Client: How can a small helical binder grip a site made mostly of loops, where exposed backbone needs hydrogen-bond partners and nonpolar side chains need cover? My target is 3,4-dihydroxy-2-butanone 4-phosphate synthase from Paracoccaceae.

The target sequence: MTRHCTFDPPVEPLALSPVDCAREARMMILCDPEGGALPCLMIPADFADAGAINRMATHARGLVCLALDSRIVDRLQLALQPQSNRRRFATPFTLSIEATHAVSTGISAPDRARTVAAAIRPGAVPGDLATPGHVFPIRVERDGPRAGGCIPGAAVEICDRAGLRPAAVICEILDPSGAAPGREWLQSLAAALDLPVFACNDLLG

The starting minibinder, 71 residues long: SKLEKKVEKEVKKLKKELKKAKTKEEKADLFYDFMSKLQWLLTLYPDDPGYEKMSDRYIDIQKEVLKILNQ

This is the structural model for those sequences.
């Protein structure tokens, strides 16, 4: 009796990885089931154009944030803000930012996209940004003990492994009442928007 | 305008809650919840005649709260 060939395709296709989704500029949902943080829409900052930001703001309803590798934060001289233990982990927000050039109100999806682009540009300097603004950076320590085990850290790590800048736009998902979404709301949102869902604590092994 | 009325309601709520808060960390939590709510309101009313004014108010409120948080 000959052994079964391992190259025969299984009934189930191979699942796309979060790194594959990032390379394809595909928005995704990141969950933190162990940490208890709100789930987020996520797109790599390299692909966070006005359309992506508008989609995030319209459907997630949360604060539009920019998860940034700590080296980018330090280069831009963005100071940390006071933190709380109310959530399972402190969110290391910096001063909010606005591009100093080519924005009007600063709050529109095109203006927030310009701010993100200004922050991640390879030669960006502190003078390229004003503080405060309409985009909220989160400082990510990639070599820290919680790297990849939280949503901002996982988002930055996914982008880095995709060969992109280590930066991601994330937006917390709220239900229609403005509260934390239940499983059913999250599943219906993922289905309605055709978005893959990943747990941040399973992404890196 | 409708947006302006909704924003002013949230500002009044924030001011009351900031007076009750005891720590910088509690005030920071209130601030981020407020900023999230305002971003949502601005998303809902992009054609409201008060849109540009409330975008400026968003920045002005941040400057006020940042003074409190950095004392």
């Amino acid at each position: 009796m000959t052994r079964h060939c391992t190259f025969d395709p299984p009934v189930e296709p191979l699942a796309l990885s979060p790194v594959d989704c990032a390379r394809e500029a595909r928005m995704m949902i990141l969950c933190d089931p162990e940490g208890g943080a709100l789930p987020c829409l996520m797109i790599p900052a390299d692909f966070a154009d006005a359309g992506a930001i508008n989609r995030m703001a319209t459907h997630a309803r949360g604060l539009v944030c920019l998860a940034l590798d700590s080296r980018i934060v330090d280069r831009l001289q963005l100071a940390l803000q006071p933190q709380s233990n109310r959530r399972r982990f402190a969110t290391p927000f910096t001063l909010s930012i606005e591009a100093t050039h080519a924005v009007s109100t600063g709050i529109s999806a095109p203006d927030r996209a310009r701010t993100v682009a200004a922050a991640i540009r390879p030669g960006a300097v502190p003078g390229d940004l004003a503080t405060p603004g309409h985009v909220f950076p989160i400082r990510v320590e990639r070599d820290g003990p919680r790297a990849g085990g939280c949503i901002p850290g996982a988002a930055v790590e996914i982008c880095d492994r995709a060969g992109l800048r280590p930066a991601a736009v994330i937006c917390e998902i709220l239900d229609p009442s403005g509260a934390a979404p239940g499983r059913e709301w999250l599943q219906s949102l993922a289905a309605a928007l055709d978005l893959p869902v990943f747990a941040c604590n399973d992404l890196l092994g | 305008s409708k947006l302006e009325k909704k924003v002013e309601k949230e500002v009044k709520k924030l001011k009351k809650e900031l007076k009750k808060a005891k720590t910088k960390e509690e005030k920071a939590d209130l601030f981020y919840d407020f900023m999230s709510k305002l971003q949502w309101l601005l998303t809902l009313y992009p054609d409201d005649p008060g849109y540009e004014k409330m975008s400026d108010r968003y920045i002005d409120i941040q400057k006020e709260v940042l003074k409190i948080l950095n004392q």

Consultant: This binder lays its second and third helices against those loops. All structures and binding effects here are computed, not measured. Each design is compared with the reference, the best one so far.

Client: Which better describes the E52D design, a stronger binder than the start or a weaker one?

Consultant: A stronger one, by prediction. Binder residue 52, on helix 3, lies against target Thr105 as either glutamate or aspartate. With the shorter side chain, binder Ser55 gains a hydrogen bond to Thr105, perhaps reflecting a closer fit. E52D is carried forward.

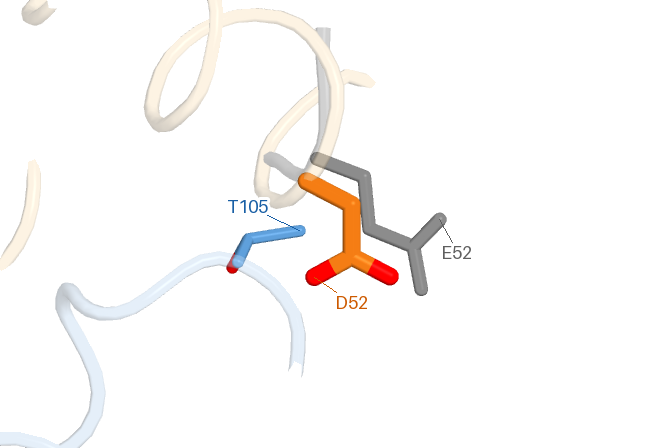
E52D beside target Thr105, with the old side chain gray, the new one orange and the target blue. Throughout, dashed lines are the polar contacts of just the one model drawn; some don't hold up in repeat predictions, and the text doesn't count them.

Client: Is binding lost with M35A?

Consultant: No, predicted binding is preserved. Alanine on helix 2 touches target Phe136 as methionine does. Binder Phe31 now also reaches Phe136, and binder Tyr58 meets target Ile107, which may compensate for the lost bulk. The reference keeps Met35.

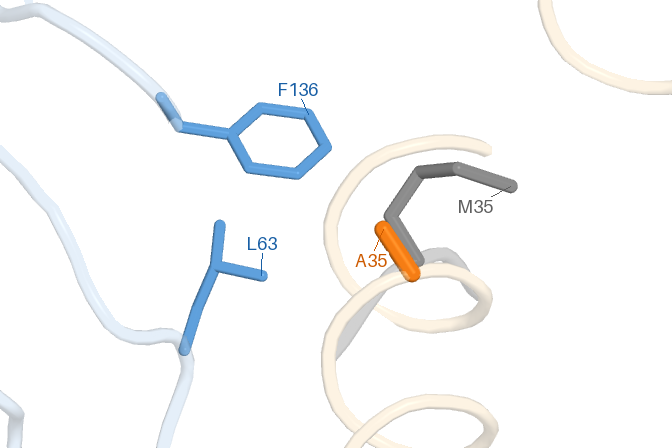
M35A with target Leu63 and Phe136.

Client: Tell me whether Q39N affects binding.

Consultant: It seems to: predicted binding weakens greatly. Binder Gln39, on helix 2, rests against target Leu63 and hydrogen-bonds to target Arg112 and the backbone of Val64 and His134. The asparagine design cannot be placed reliably. Its amide, on a chain one carbon shorter, probably falls short of those partners.

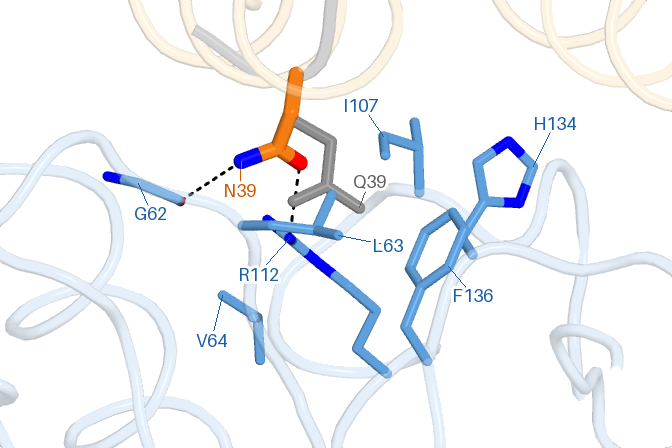
Q39N amid target residues including Leu63, Val64, Arg112 and His134.

Client: What does Q62A do to affinity?

Consultant: It is predicted to lower it sharply. Binder Gln62, on helix 3, hydrogen-bonds to the target's Ser96 and Gly133 backbone while touching its Pro132 and Phe136. A methyl group cannot make those bonds, which may be why no dependable binding arrangement emerges.

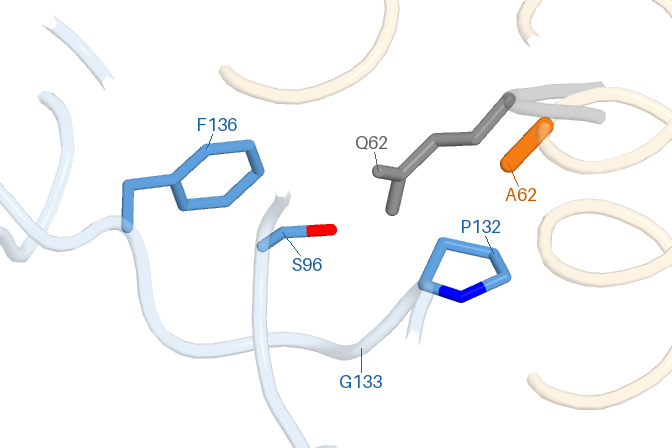
Q62A with target Ser96, Pro132, Gly133 and Phe136.

Client: Relative to the reference, is the S36D design a tighter or a looser binder?

Consultant: Far looser, as modelled. Binder Ser36, on helix 2, touches target Leu63 and hydrogen-bonds to its backbone. The new complex is uncertain, but burying a negative charge against this loop is plausibly costly.

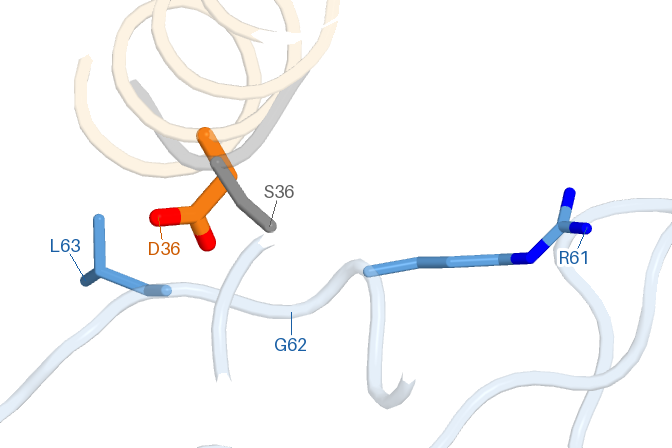
S36D laid onto the reference pose, with target Arg61, Gly62 and Leu63.

Client: Is the D56S design better described as stronger or weaker?

Consultant: Neither; it is expected to bind equivalently. Binder Asp56, on helix 3, only grazes target Thr105, and serine makes no consistent contact, so there seems little to lose. The reference is unchanged.

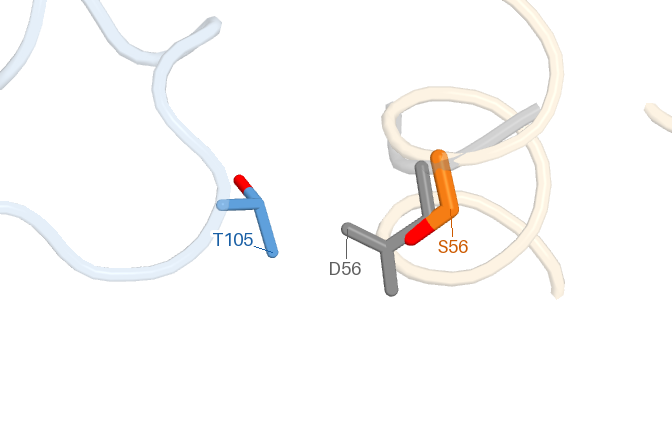
D56S near target Thr105.

Client: Is binding lost with I59Q?

Consultant: Yes, predicted binding declines steeply. Binder Ile59, on helix 3, nestles against target Pro132, Gly133 and His134. Glutamine keeps no regular contact, and the binder sits differently. A polar amide appears to be a poor substitute for that nonpolar surface.

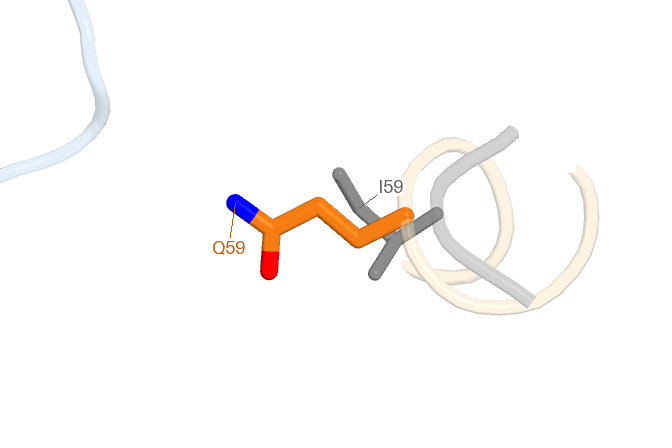
I59Q, with the old binder laid onto the new pose and no target residue close enough to draw.

Client: Tell me whether D29P affects binding.

Consultant: It appears to: computed binding weakens. Binder Asp29, on helix 2, touches and hydrogen-bonds to target Ser84. Proline gives that up, and binder Ala28 leaves target Pro82. A new hydrogen bond from binder Tyr32 to target Gln81 apparently cannot compensate. Lacking a backbone NH, proline may also disturb the helix.

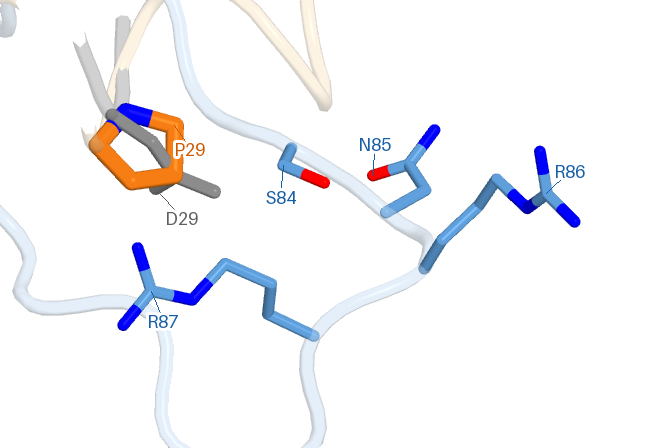
D29P with target Ser84, Asn85, Arg86 and Arg87.

Client: What does I59L do to affinity?

Consultant: It lowers predicted affinity greatly. Yet leucine, like isoleucine, touches target Pro132, Gly133 and His134. Binder Ser55 loses a hydrogen bond to target Thr105, while binder Tyr32 and Leu66 gain contact with target Gln81. These changes don't explain so large a drop; isoleucine's particular branching may matter.

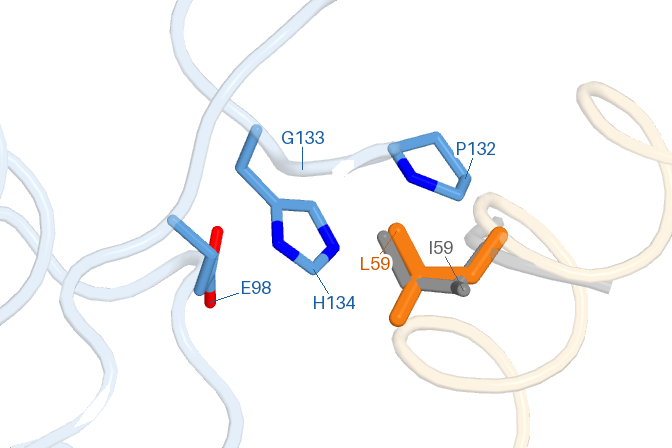
I59L with target Glu98, Pro132, Gly133 and His134.

Client: Is the Q39G design tighter or looser than the reference?

Consultant: Much looser, by prediction, with no trustworthy placement on the target. Glycine removes the side chain that links the target's Val64, Arg112 and His134, and tends to destabilize helices. Together with Q39N, this suggests that both the amide and its reach matter.

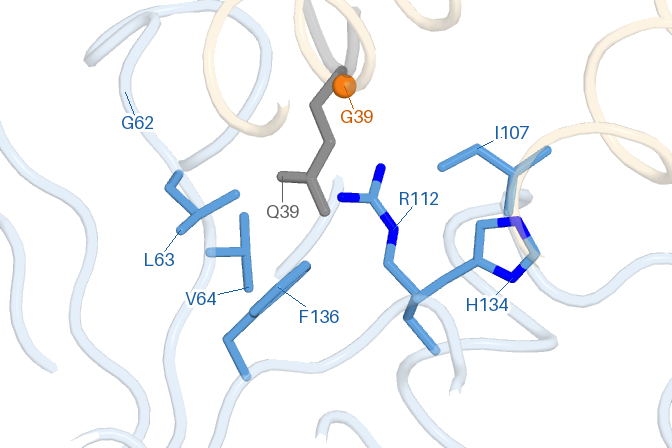
Q39G laid onto the reference pose, with target residues including Leu63, Val64, Arg112 and His134.

Client: Which describes the Y32L design, stronger or weaker?

Consultant: Far weaker, as computed. Binder Tyr32, on helix 2, lies against target Phe93 and Phe136, whereas leucine merely brushes the target's Leu63 and Phe93. Contacts also shift around binder Ser36 and Gln39. The target's phenylalanines seem to favor a broad aromatic partner over a smaller aliphatic one.

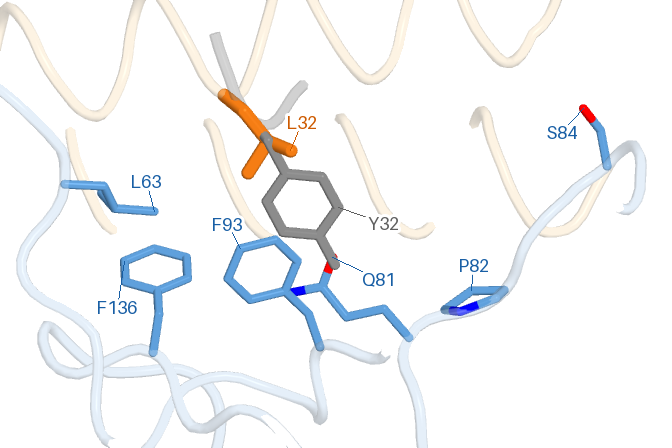
Y32L with target residues including Leu63, Phe93 and Phe136.

Client: Is binding lost with W40Q?

Consultant: Yes, modelled binding falls a long way. Binder Trp40, on helix 2, covers target Thr58 and Arg61; glutamine hardly reaches Arg61. Binder Gln39 also loses its bond to the target's His134 backbone, and binder Ser55 a bond to target Thr105. The large ring may both supply contact and steady its neighbors.

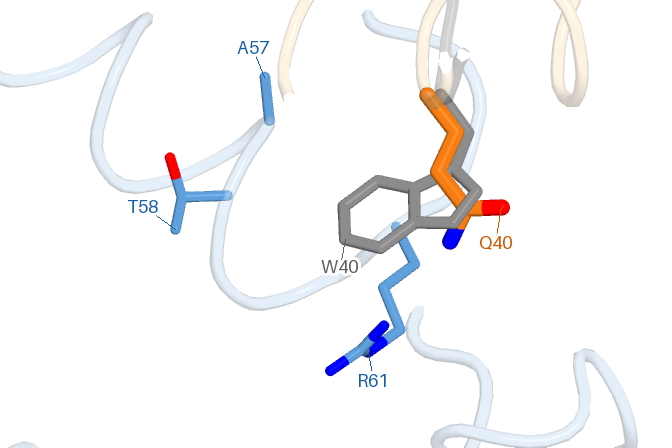
W40Q with target Ala57, Thr58 and Arg61.

Client: Tell me whether D52H affects binding.

Consultant: It doesn't appear to in the predictions. Histidine meets target Thr105 as aspartate does, although binder Ser55 loses the hydrogen bond gained with E52D. Neither that bond nor a negative charge seems essential, so the bond is a doubtful explanation for the earlier gain. Asp52 stays in the reference.

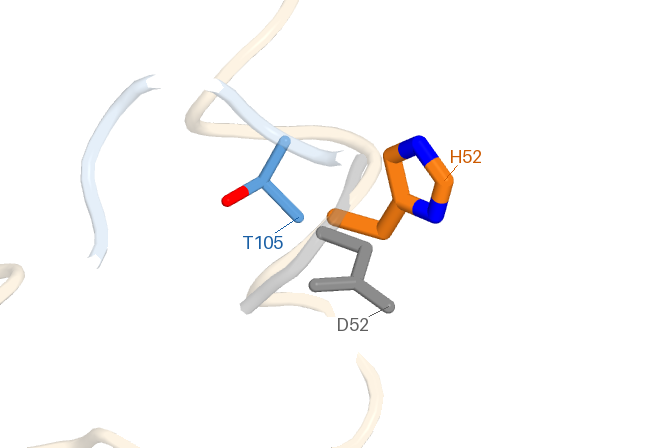
D52H beside target Thr105.

Client: What does S55A do to affinity?

Consultant: Nothing meaningful; predicted affinity holds steady. Binder residue 55, on helix 3, loses its hydroxyl's bonds to target Thr105 and His134. Alanine fits against the target's Thr105 and Ile107, and its backbone still bonds to His134. A small side chain may be enough. The reference retains serine.

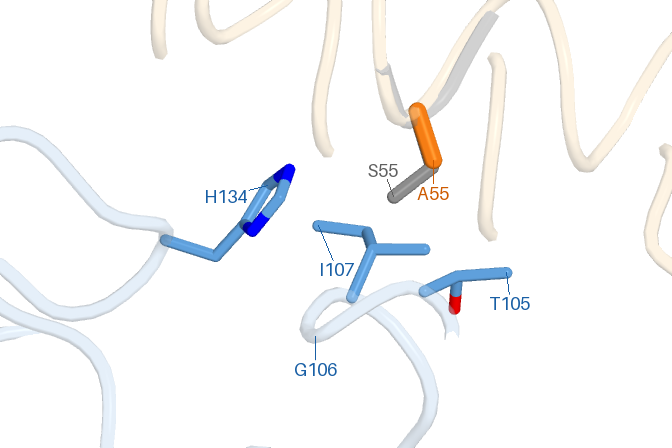
S55A with target Thr105, Gly106, Ile107 and His134.

Client: Relative to the reference, is the I59A design tighter or looser?

Consultant: It is predicted to be far looser. Alanine loses isoleucine's hold on target Pro132, Gly133 and His134, presumably being too short. Binder Ser55 also stops hydrogen-bonding to target Thr105, and binder Ala28 parts from target Pro82.

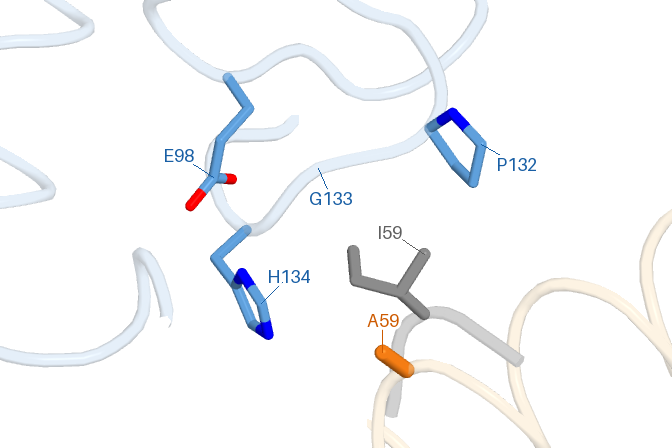
I59A with target Glu98, Pro132, Gly133 and His134.

Client: Which better describes the S36T design, a stronger binder or a weaker one?

Consultant: A stronger one, as modelled. Threonine lacks serine's hydrogen bond to the target's Leu63 backbone but touches both Gly62 and Leu63, and binder Leu66 gains contact with target Gln81. The added methyl probably fills space without bringing aspartate's charge. S36T is carried forward.

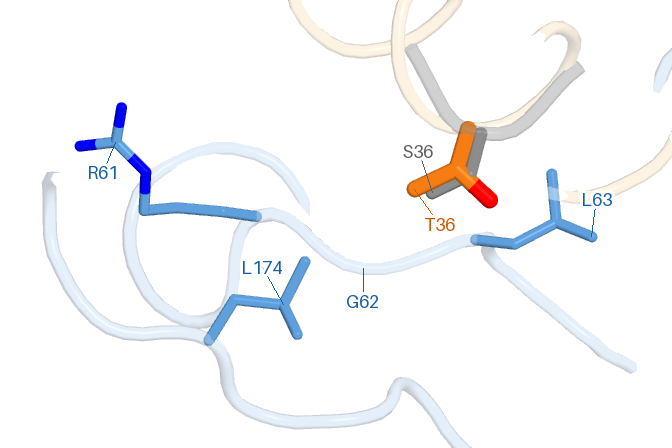
S36T with target Arg61, Gly62, Leu63 and Leu174.

Client: Which design ranks highest overall?

Consultant: S36T+E52D, predicted to bind far better than the start. Its sequence is: SKLEKKVEKEVKKLKKELKKAKTKEEKADLFYDFMTKLQWLLTLYPDDPGYDKMSDRYIDIQKEVLKILNQ

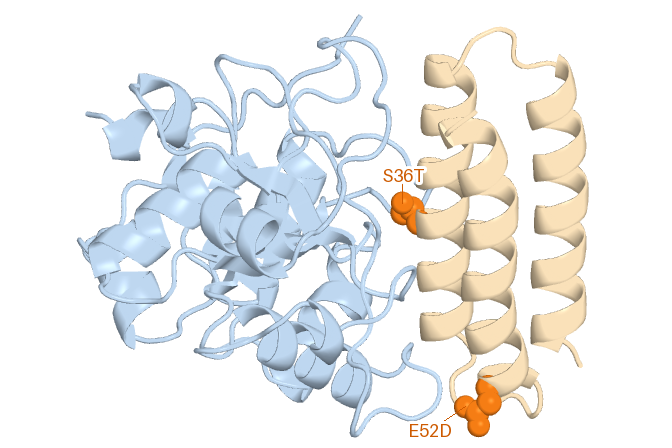
The final complex, target pale blue and binder pale orange, with the side chains changed by S36T+E52D as orange spheres.

Client: So what does this target want from a binder?

Consultant: The predictions favor glutamines at binder positions 39 and 62, long enough to hydrogen-bond to the target's loop backbone. Around them, they favor Tyr32 against the target's phenylalanines, Trp40 over its Thr58 and Arg61, and specifically isoleucine at 59 against its Pro132 to His134 stretch. Threonine suits binder position 36, and aspartate outranks glutamate at 52, where histidine does about as well as aspartate. Binder positions 35, 55 and 56 each tolerate the smaller residue tried.

They argue against shortening either glutamine, trading those aromatic rings for smaller side chains, and placing aspartate at 36 or proline at 29. Even a swap as mild as leucine for Ile59 is predicted to be costly.